Nanobody substitutions against archaeal HPr

The starting design was a nanobody modelled against an archaeal phosphocarrier protein, HPr. All structures and binding outcomes here were computed, not measured. Residues are numbered sequentially along each chain, not by an antibody scheme.

Target: MERTVTVVPEDGLHARPAATFVDAASNFDAEITVEAVDGSRPPVAADSMLGVTGLGVHGGDEVTLTAEGPDAETALDALENVLSTPAGESDAA

Starting nanobody: QVQLVESGGGLVQAGGSLRLSCVVSGSISVNYILGWYRQAPGKQRELVAAITKDGRLNYVDSVKGRFTISKDNAKKTVYLQMNSLKPEDTADYFCNLIILGYPLVFVWGQGTQVTVSS

Co-folded model of the target and the binder:
């Protein structure tokens, strides 16, 4: 199952937005990978901080998320929300 | 703090139906996903169904066509209508809320037991 998402946070998949994404991905049973749409790098595990930051993705770039497993759709819904939320707009309850 | 309280579990014969309810207390100002998970003895907790704030539905294959997730925003309640129940549906059923903020917050109910006899 695949979903292409524009990365909205200005820092892209670096620093705090990357940490948020990686932590979110680790909560699901599905196996999730992320790949930059430009195809210059191979897909990396969504729960790998080194992999995710190594993609070199910036704000405004697109990534393709791929998930396989029982909660794949729920995982993609959550991760799309993370990538589509500008830094500083999300509140934990 | 947001809390979840499940109800509606019980003993039912195979082929029967049950409706689980989960009342959400507290306020959620951001996007979220509500869902039902289940855990049978000796097994890992698994997703059953999920519904997003905007109404997108997700079901695992083993329950498609038999179970329906829905919500009532006015009552702050999520439901799981379980039809054509099978002995393999026997499990503890947990309401789940994913608050889609920074960081993600997972809230779990205490569970309600569903037992399906043959």
């Amino acid at each position: 199952m695949e979903r292409t998402v524009t990365v909205v946070p200005e820092d892209g998949l670096h620093a705090r937005p990357a940490a948020t994404f990686v932590d979110a991905a680790s909560n699901f049973d599905a196996e999730i990978t992320v790949e930059a749409v430009d195809g210059s790098r191979p897909p990396v595990a969504a729960d790998s901080m080194l992999g995710v930051t190594g993609l070199g993705v910036h704000g405004g770039d697109e990534v393709t998320l791929t998930a396989e497993g029982p909660d794949a759709e729920t995982a993609l819904d959550a991760l799309e929300n993370v990538l589509s939320t500008p830094a500083g707009e999300s509140d934990a309850a | 703090q947001v809390q979840l309280v499940e109800s509606g579990g019980g003993l039912v014969q195979a082929g029967g139906s049950l409706r689980l309810s989960c009342v959400v207390s507290g306020s959620i100002s951001v996007n979220y996903i509500l869902g039902w998970y289940r855990q049978a003895p000796g097994k890992q907790r698994e997703l059953v169904a999920a519904i997003t704030k905007d109404g997108r539905l997700n079901y695992v294959d083993s329950v498609k066509g038999r179970f329906t997730i829905s919500k009532d925003n006015a009552k702050k309640t999520v439901y799981l209508q379980m039809n054509s129940l099978k002995p393999e549906d026997t499990a503890d059923y947990f309401c789940n809320l994913i608050i889609l903020g920074y960081p993600l917050v997972f809230v779990w109910g205490q569970g309600t037991q569903v037992t399906v006899s043959s």

The nanobody sat mainly across HPr's helices. Its CDR1 and CDR2 met the stretch from Glu73 to Asn81, with Arg56 of CDR2 forming a salt bridge to HPr's Asp77. CDR3 laid mostly hydrophobic side chains against the target's Thr20, Ala24, Asn27, Phe28 and Ala78, while framework Leu47 touched the target's Asp71.

1. Changing isoleucine 33 to serine in CDR1 sent predicted binding sharply down. The isoleucine had rested against HPr's Thr74, Asp77 and Ala78, and the mutant could not be placed reliably. A small polar side chain probably left that helical surface uncovered.

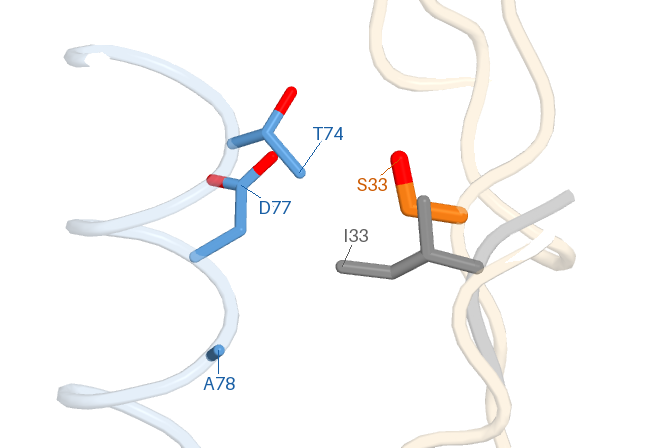
Isoleucine 33 to serine near Thr74, Asp77 and Ala78, with the old side chain gray, the new one orange and target residues blue. Only one of the repeated predictions is pictured each time, with dashes for its possible hydrogen bonds; only those that persist from model to model count as bonds in the text.

2. The leucine 104 to alanine mutant, in CDR3, was predicted to be a weaker binder than the starting design. Leucine had touched HPr's Ala24, and alanine gave no dependable pose. A lone methyl group was probably too little to fill the space.

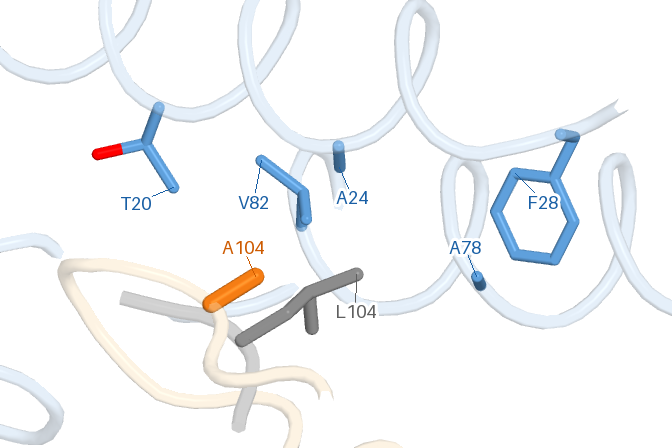
Leucine 104 to alanine near HPr's Ala24 and Phe28.

3. The leucine 104 to valine mutant outperformed the starting design in predicted binding and became the best design so far. Valine kept the contact with HPr's Ala24. The binder's Val30 now met the target's Ser90, and its Tyr102 gained a backbone hydrogen bond to the target's Arg16, although its Asn31 lost a hydrogen bond to HPr's Asn81. The compact side chain may have let the loops settle better.

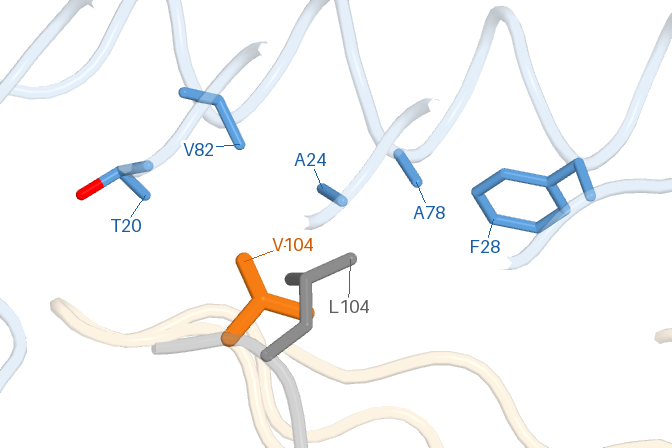
Leucine 104 to valine near HPr's Ala24 and Phe28.

4. With glycine 101 changed to alanine in CDR3, predicted binding fell steeply. Glycine had only grazed HPr's Thr20 and Ser90, whereas alanine met Ala92. The binder's neighbouring Tyr102 traded its backbone hydrogen bond to Arg16 for one with the backbone of HPr's Ser90. The loop may need glycine's flexibility or small size.

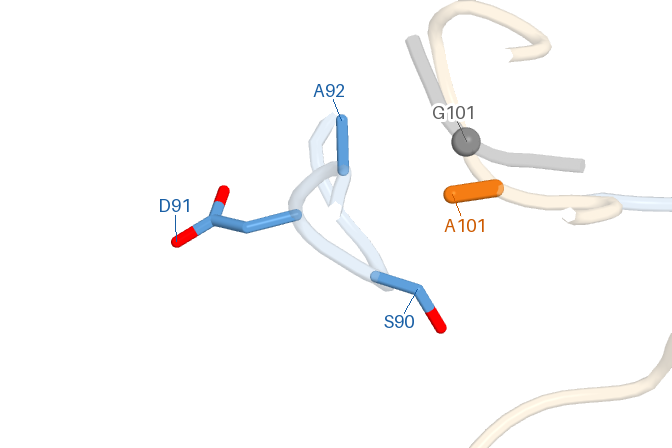
Glycine 101 to alanine beside HPr's Ser90, Asp91 and Ala92.

5. The serine 29 to methionine mutant, in CDR1, was predicted to be about as strong a binder as the best design so far, and was not kept. Serine had brushed HPr's Ala93, and methionine found no lasting partner, as might be expected at the interface's edge. The binder's Tyr102 lost its bond to HPr's Arg16 here too, so that loss alone probably did not explain the alanine 101 result.

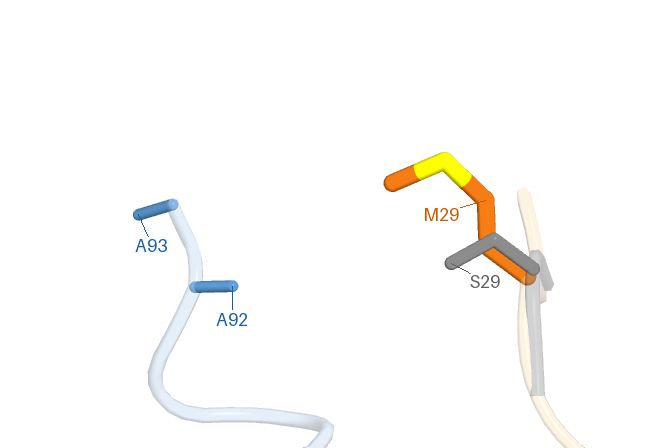
Serine 29 to methionine near HPr's Ala92 and Ala93.

6. The alanine 50 to glycine mutant, in CDR2, underperformed the best design so far in predicted binding. Alanine's light touch on HPr's Thr74 disappeared. The methyl group may have filled a small gap or steadied the backbone.

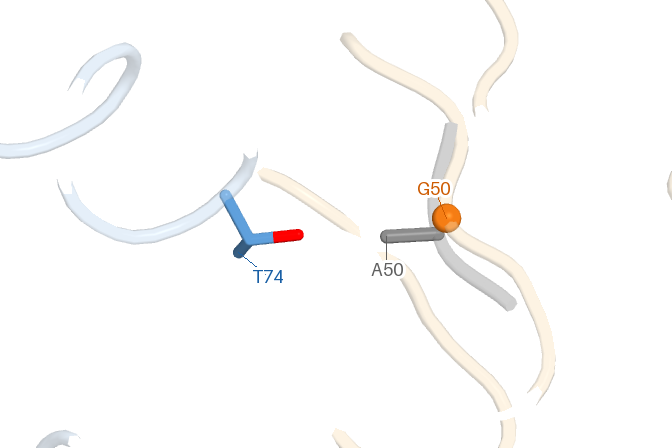
Alanine 50 to glycine near HPr's Thr74.

7. Changing tyrosine 102 to aspartate in CDR3 lowered predicted binding. Tyrosine had lain against HPr's Thr20 and Ala87, with hydrogen bonds from its own backbone to Arg16 and Ser90, and others to the target backbone at Val82 and Thr85. Aspartate made a salt bridge with HPr's Arg16 and a hydrogen bond to Thr20, which apparently could not replace the ring's surface and reach.

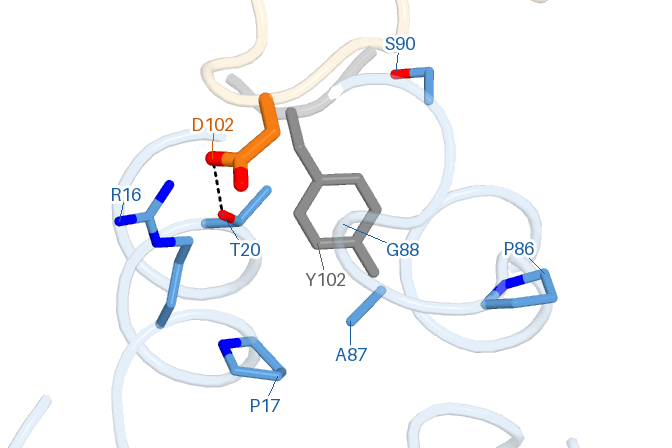
Tyrosine 102 to aspartate near HPr's Arg16, Thr20 and Ala87.

8. The asparagine 58 to tyrosine mutant, in CDR2, was a much weaker predicted binder than the best design so far. Asparagine had sat against HPr's Glu73 and hydrogen bonded to Thr74. The mutant's placement was uncertain, perhaps because the ring was too large for this polar spot.

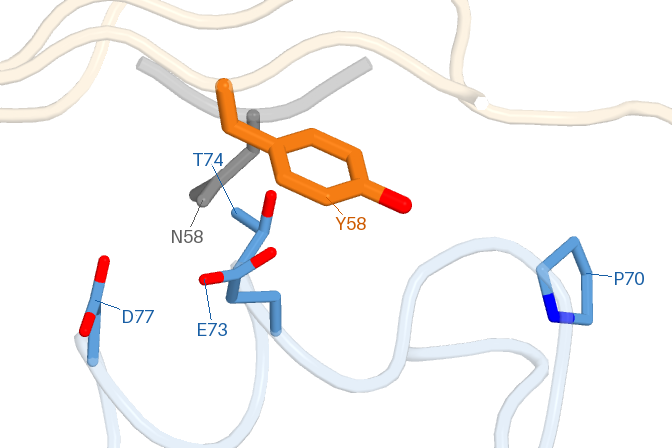
Asparagine 58 to tyrosine near HPr's Glu73 and Thr74.

9. The glycine 101 to isoleucine mutant fell far short of the best design so far in predicted binding. Glycine's faint contacts with HPr's Thr20 and Ser90 gave way to an unresolved binding mode. As with alanine, a side chain here may have crowded or strained the loop.

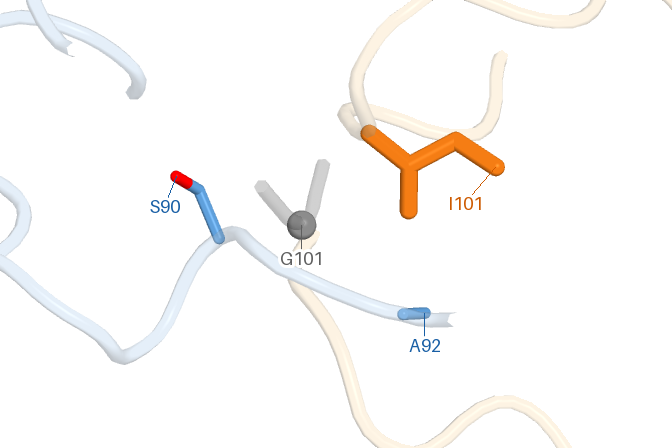
Glycine 101 to isoleucine beside HPr's Ser90 and Ala92.

10. With leucine 57 changed to tyrosine in CDR2, predicted binding went up, and the substitution was carried forward alongside Val104. Leucine had skimmed HPr's Glu73, and tyrosine made no consistent target contact, so its own contacts did not explain the gain. The binder's Ala50 now sat more firmly against HPr's Thr74, suggesting an indirect effect on CDR2.

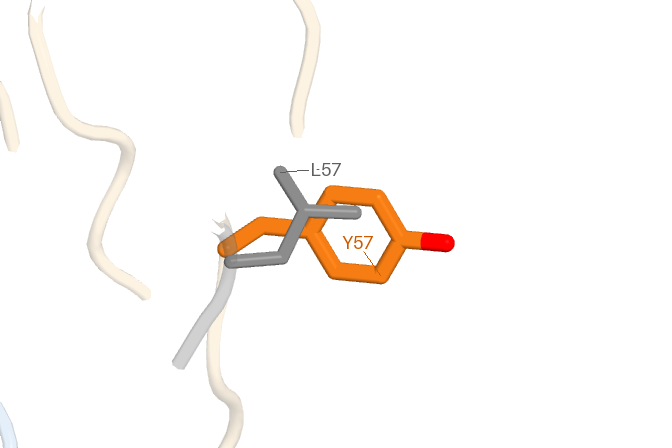
Leucine 57 to tyrosine, with no target residue close enough to be drawn.

11. The leucine 100 to isoleucine mutant, in CDR3, was predicted to be weaker than the best design so far. Isoleucine kept leucine's contacts with HPr's Ala78 and Asn81 and added Val82, while the binder's Thr52 met HPr's Asp77. Those additions did not explain the decline, though branching next to the backbone may have fitted less comfortably.

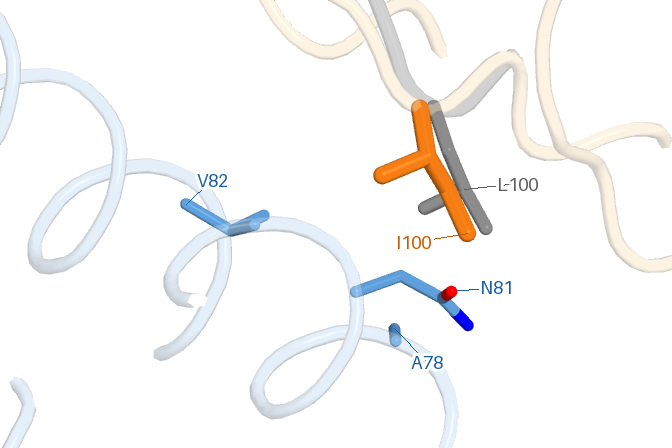
Leucine 100 to isoleucine against HPr's Ala78, Asn81 and Val82.

12. The leucine 100 to valine mutant trailed the best design so far in predicted binding. Valine touched HPr's Asn81 and Val82 but lost Ala78, and the binder's Thr52 again met HPr's Asp77. Together with isoleucine, this suggested that shape mattered as well as hydrophobicity.

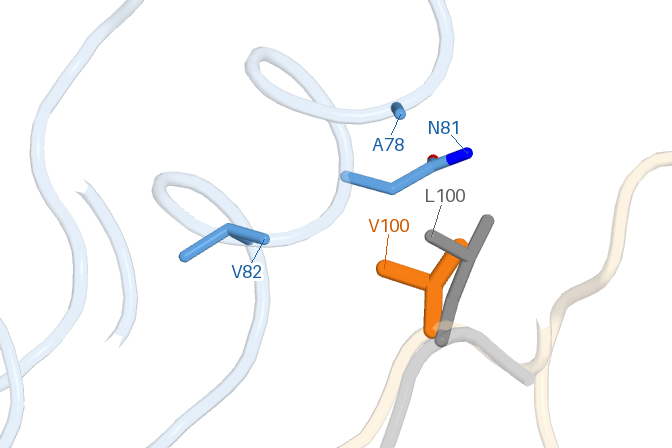
Leucine 100 to valine near HPr's Ala78, Asn81 and Val82.

13. Changing isoleucine 98 to serine in CDR3 cut predicted binding sharply. Isoleucine had leaned on HPr's Phe28, and no trustworthy complex emerged for the mutant. A small hydroxyl side chain was probably a poor partner for that nonpolar ring.

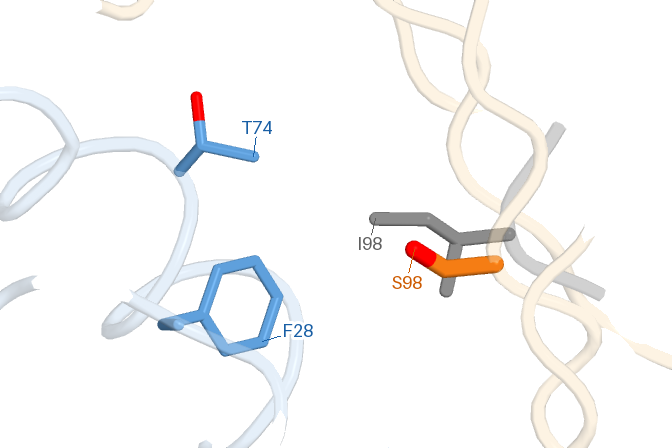
Isoleucine 98 to serine near HPr's Phe28 and Thr74.

14. The arginine 56 to lysine mutant, in CDR2, was a weaker predicted binder than the best design so far. Both side chains formed a salt bridge with HPr's Asp77 and lay near its like-charged Arg3, and lysine also paired with Glu73. Charge alone thus did not account for the result, and arginine's broad, flat guanidinium group may have fitted better.

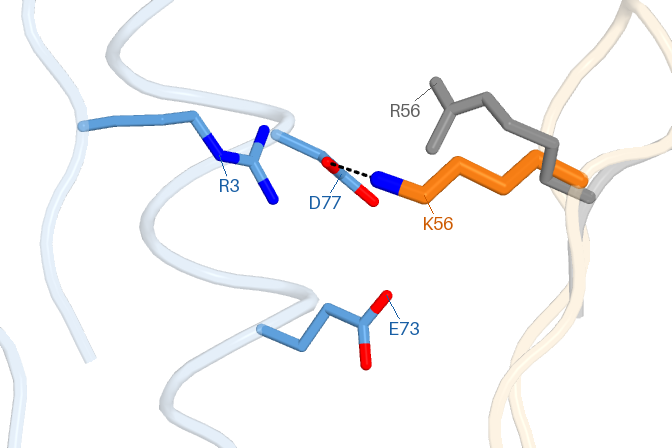
Arginine 56 to lysine among HPr's Arg3, Glu73 and Asp77.

15. The arginine 56 to serine mutant lagged far behind the best design so far in predicted binding, and its pose was unreliable. Serine lacked both the charge and the length for the salt bridge to HPr's Asp77, which likely outweighed any relief from repulsion by the target's Arg3.

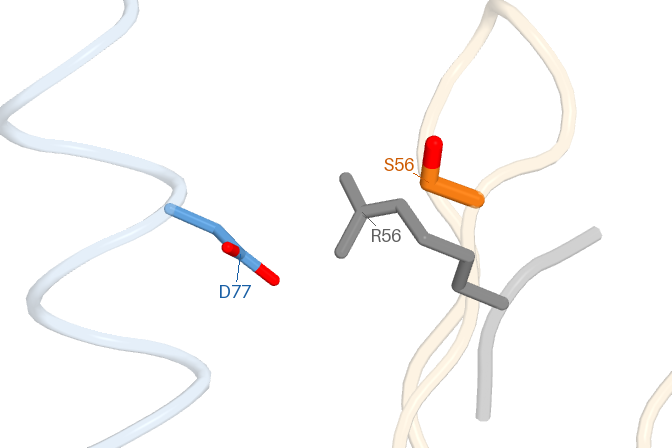
Arginine 56 to serine near HPr's Asp77.

16. With leucine 100 changed to phenylalanine, predicted binding dropped steeply. The ring kept HPr's Ala78 and Asn81 and reached Val82, but the binder's Ile33 came away from the target's Thr74, and its Val104 from the target's Ala24. The extra bulk may have wedged the surfaces apart.

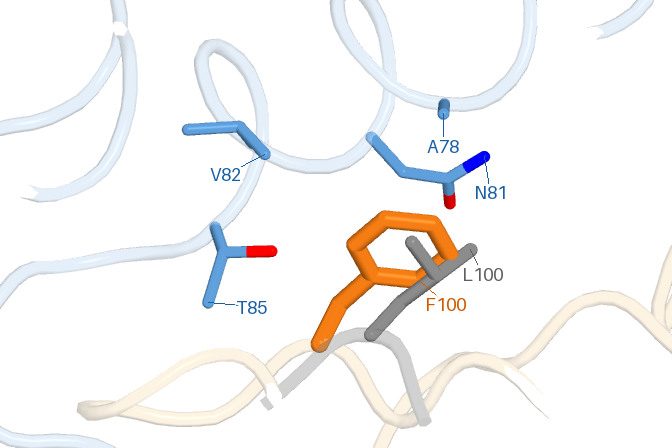
Leucine 100 to phenylalanine near HPr's Ala78, Asn81, Val82 and Thr85.

17. The valine 104 to leucine mutant, which restored the original residue with Tyr57 present, was predicted to bind far more weakly than the best design so far. Leucine touched HPr's Phe28 and Val82 as well as Ala24, but the binder's Ala50 lost its contact with HPr's Thr74. This site seemed to want something larger than alanine and smaller than leucine.

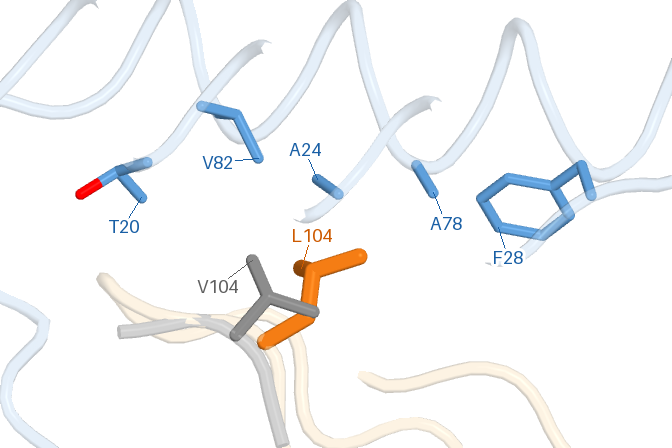
Valine 104 to leucine near HPr's Ala24, Phe28 and Val82.

18. The phenylalanine 106 to lysine mutant, in CDR3, underperformed the best design so far in predicted binding. The ring had covered HPr's Asn27 and Phe28, whereas lysine only hydrogen bonded to the Asn27 backbone. The binder's Arg56 gained bonds to HPr's Glu80 and Asn81, and its Thr52 met Asp77. However, its Ile33 lost the target's Thr74 and Asp77, and its Leu100 lost Asn81. The new polar bonds apparently did not repay the lost packing.

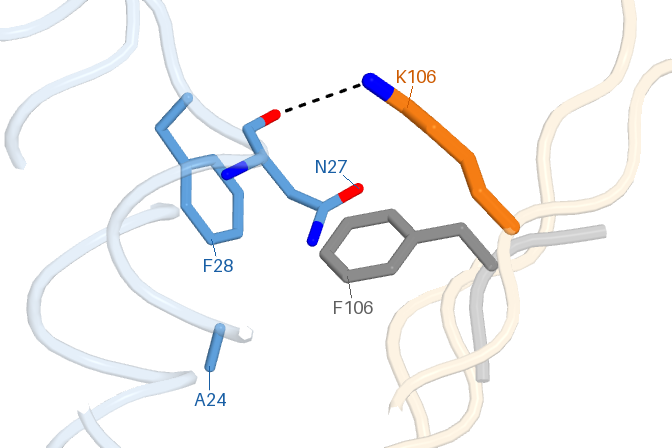
Phenylalanine 106 to lysine near HPr's Asn27 and Phe28.

19. Changing glycine 101 to isoleucine, now with Tyr57 present, sent predicted binding sharply down. Glycine had lightly touched HPr's Thr20, Ser90, Asp91 and Ala92, and the mutant again had no credible pose. The apparent need for glycine held in both backgrounds.

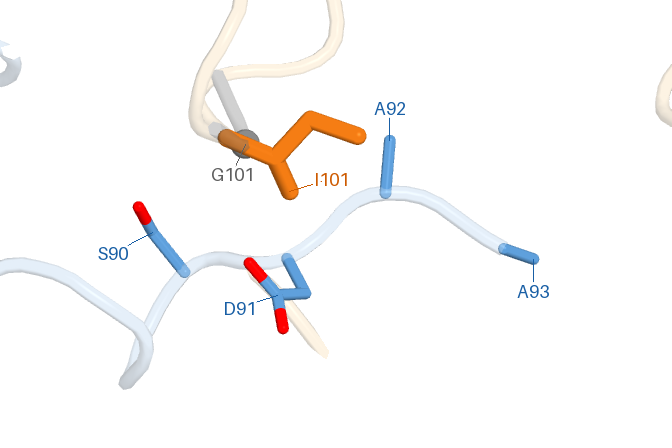
Glycine 101 to isoleucine, laid onto the earlier design's pose, near HPr's Ser90, Asp91, Ala92 and Ala93.

The best design overall carried leucine 104 to valine and leucine 57 to tyrosine. It was predicted to bind far better than the start, with moderate confidence in the modelled interface.

Final nanobody: QVQLVESGGGLVQAGGSLRLSCVVSGSISVNYILGWYRQAPGKQRELVAAITKDGRYNYVDSVKGRFTISKDNAKKTVYLQMNSLKPEDTADYFCNLIILGYPVVFVWGQGTQVTVSS

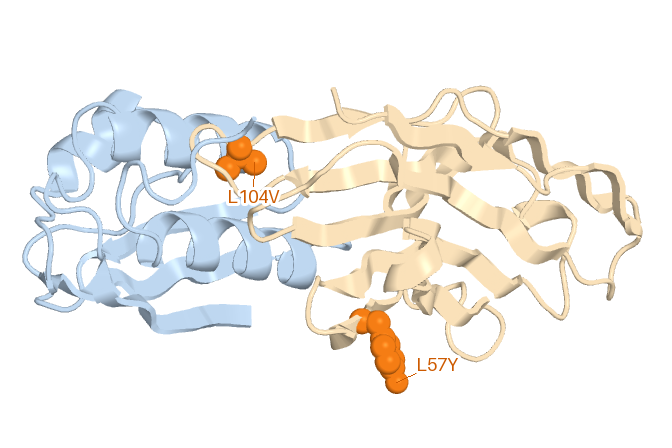
The final complex, with HPr pale blue, the nanobody pale orange and the changed side chains as orange spheres.

Against this target, the predictions favored closely fitted hydrophobic side chains on the binder: Ile33 over HPr's Thr74 and Ala78, Ile98 and Phe106 at its Phe28, Leu100 at its Ala78 and Asn81, and compact Val104 at its Ala24. In CDR3 they also favored Gly101, and the ring of Tyr102 against the target's Thr20 and Ala87. In CDR2 they preferred Arg56 opposite HPr's Asp77, Asn58 and Ala50 at its Thr74, and Tyr57, whose benefit appeared indirect.

They argued against serine at binder positions 33, 56 and 98, extra bulk at 58, 100, 101 and 104, and trading aromatic rings for charges at 102 and 106. Additional contacts often came with weaker predicted binding, so the fit of the whole interface seemed to matter more than how much any one residue touched.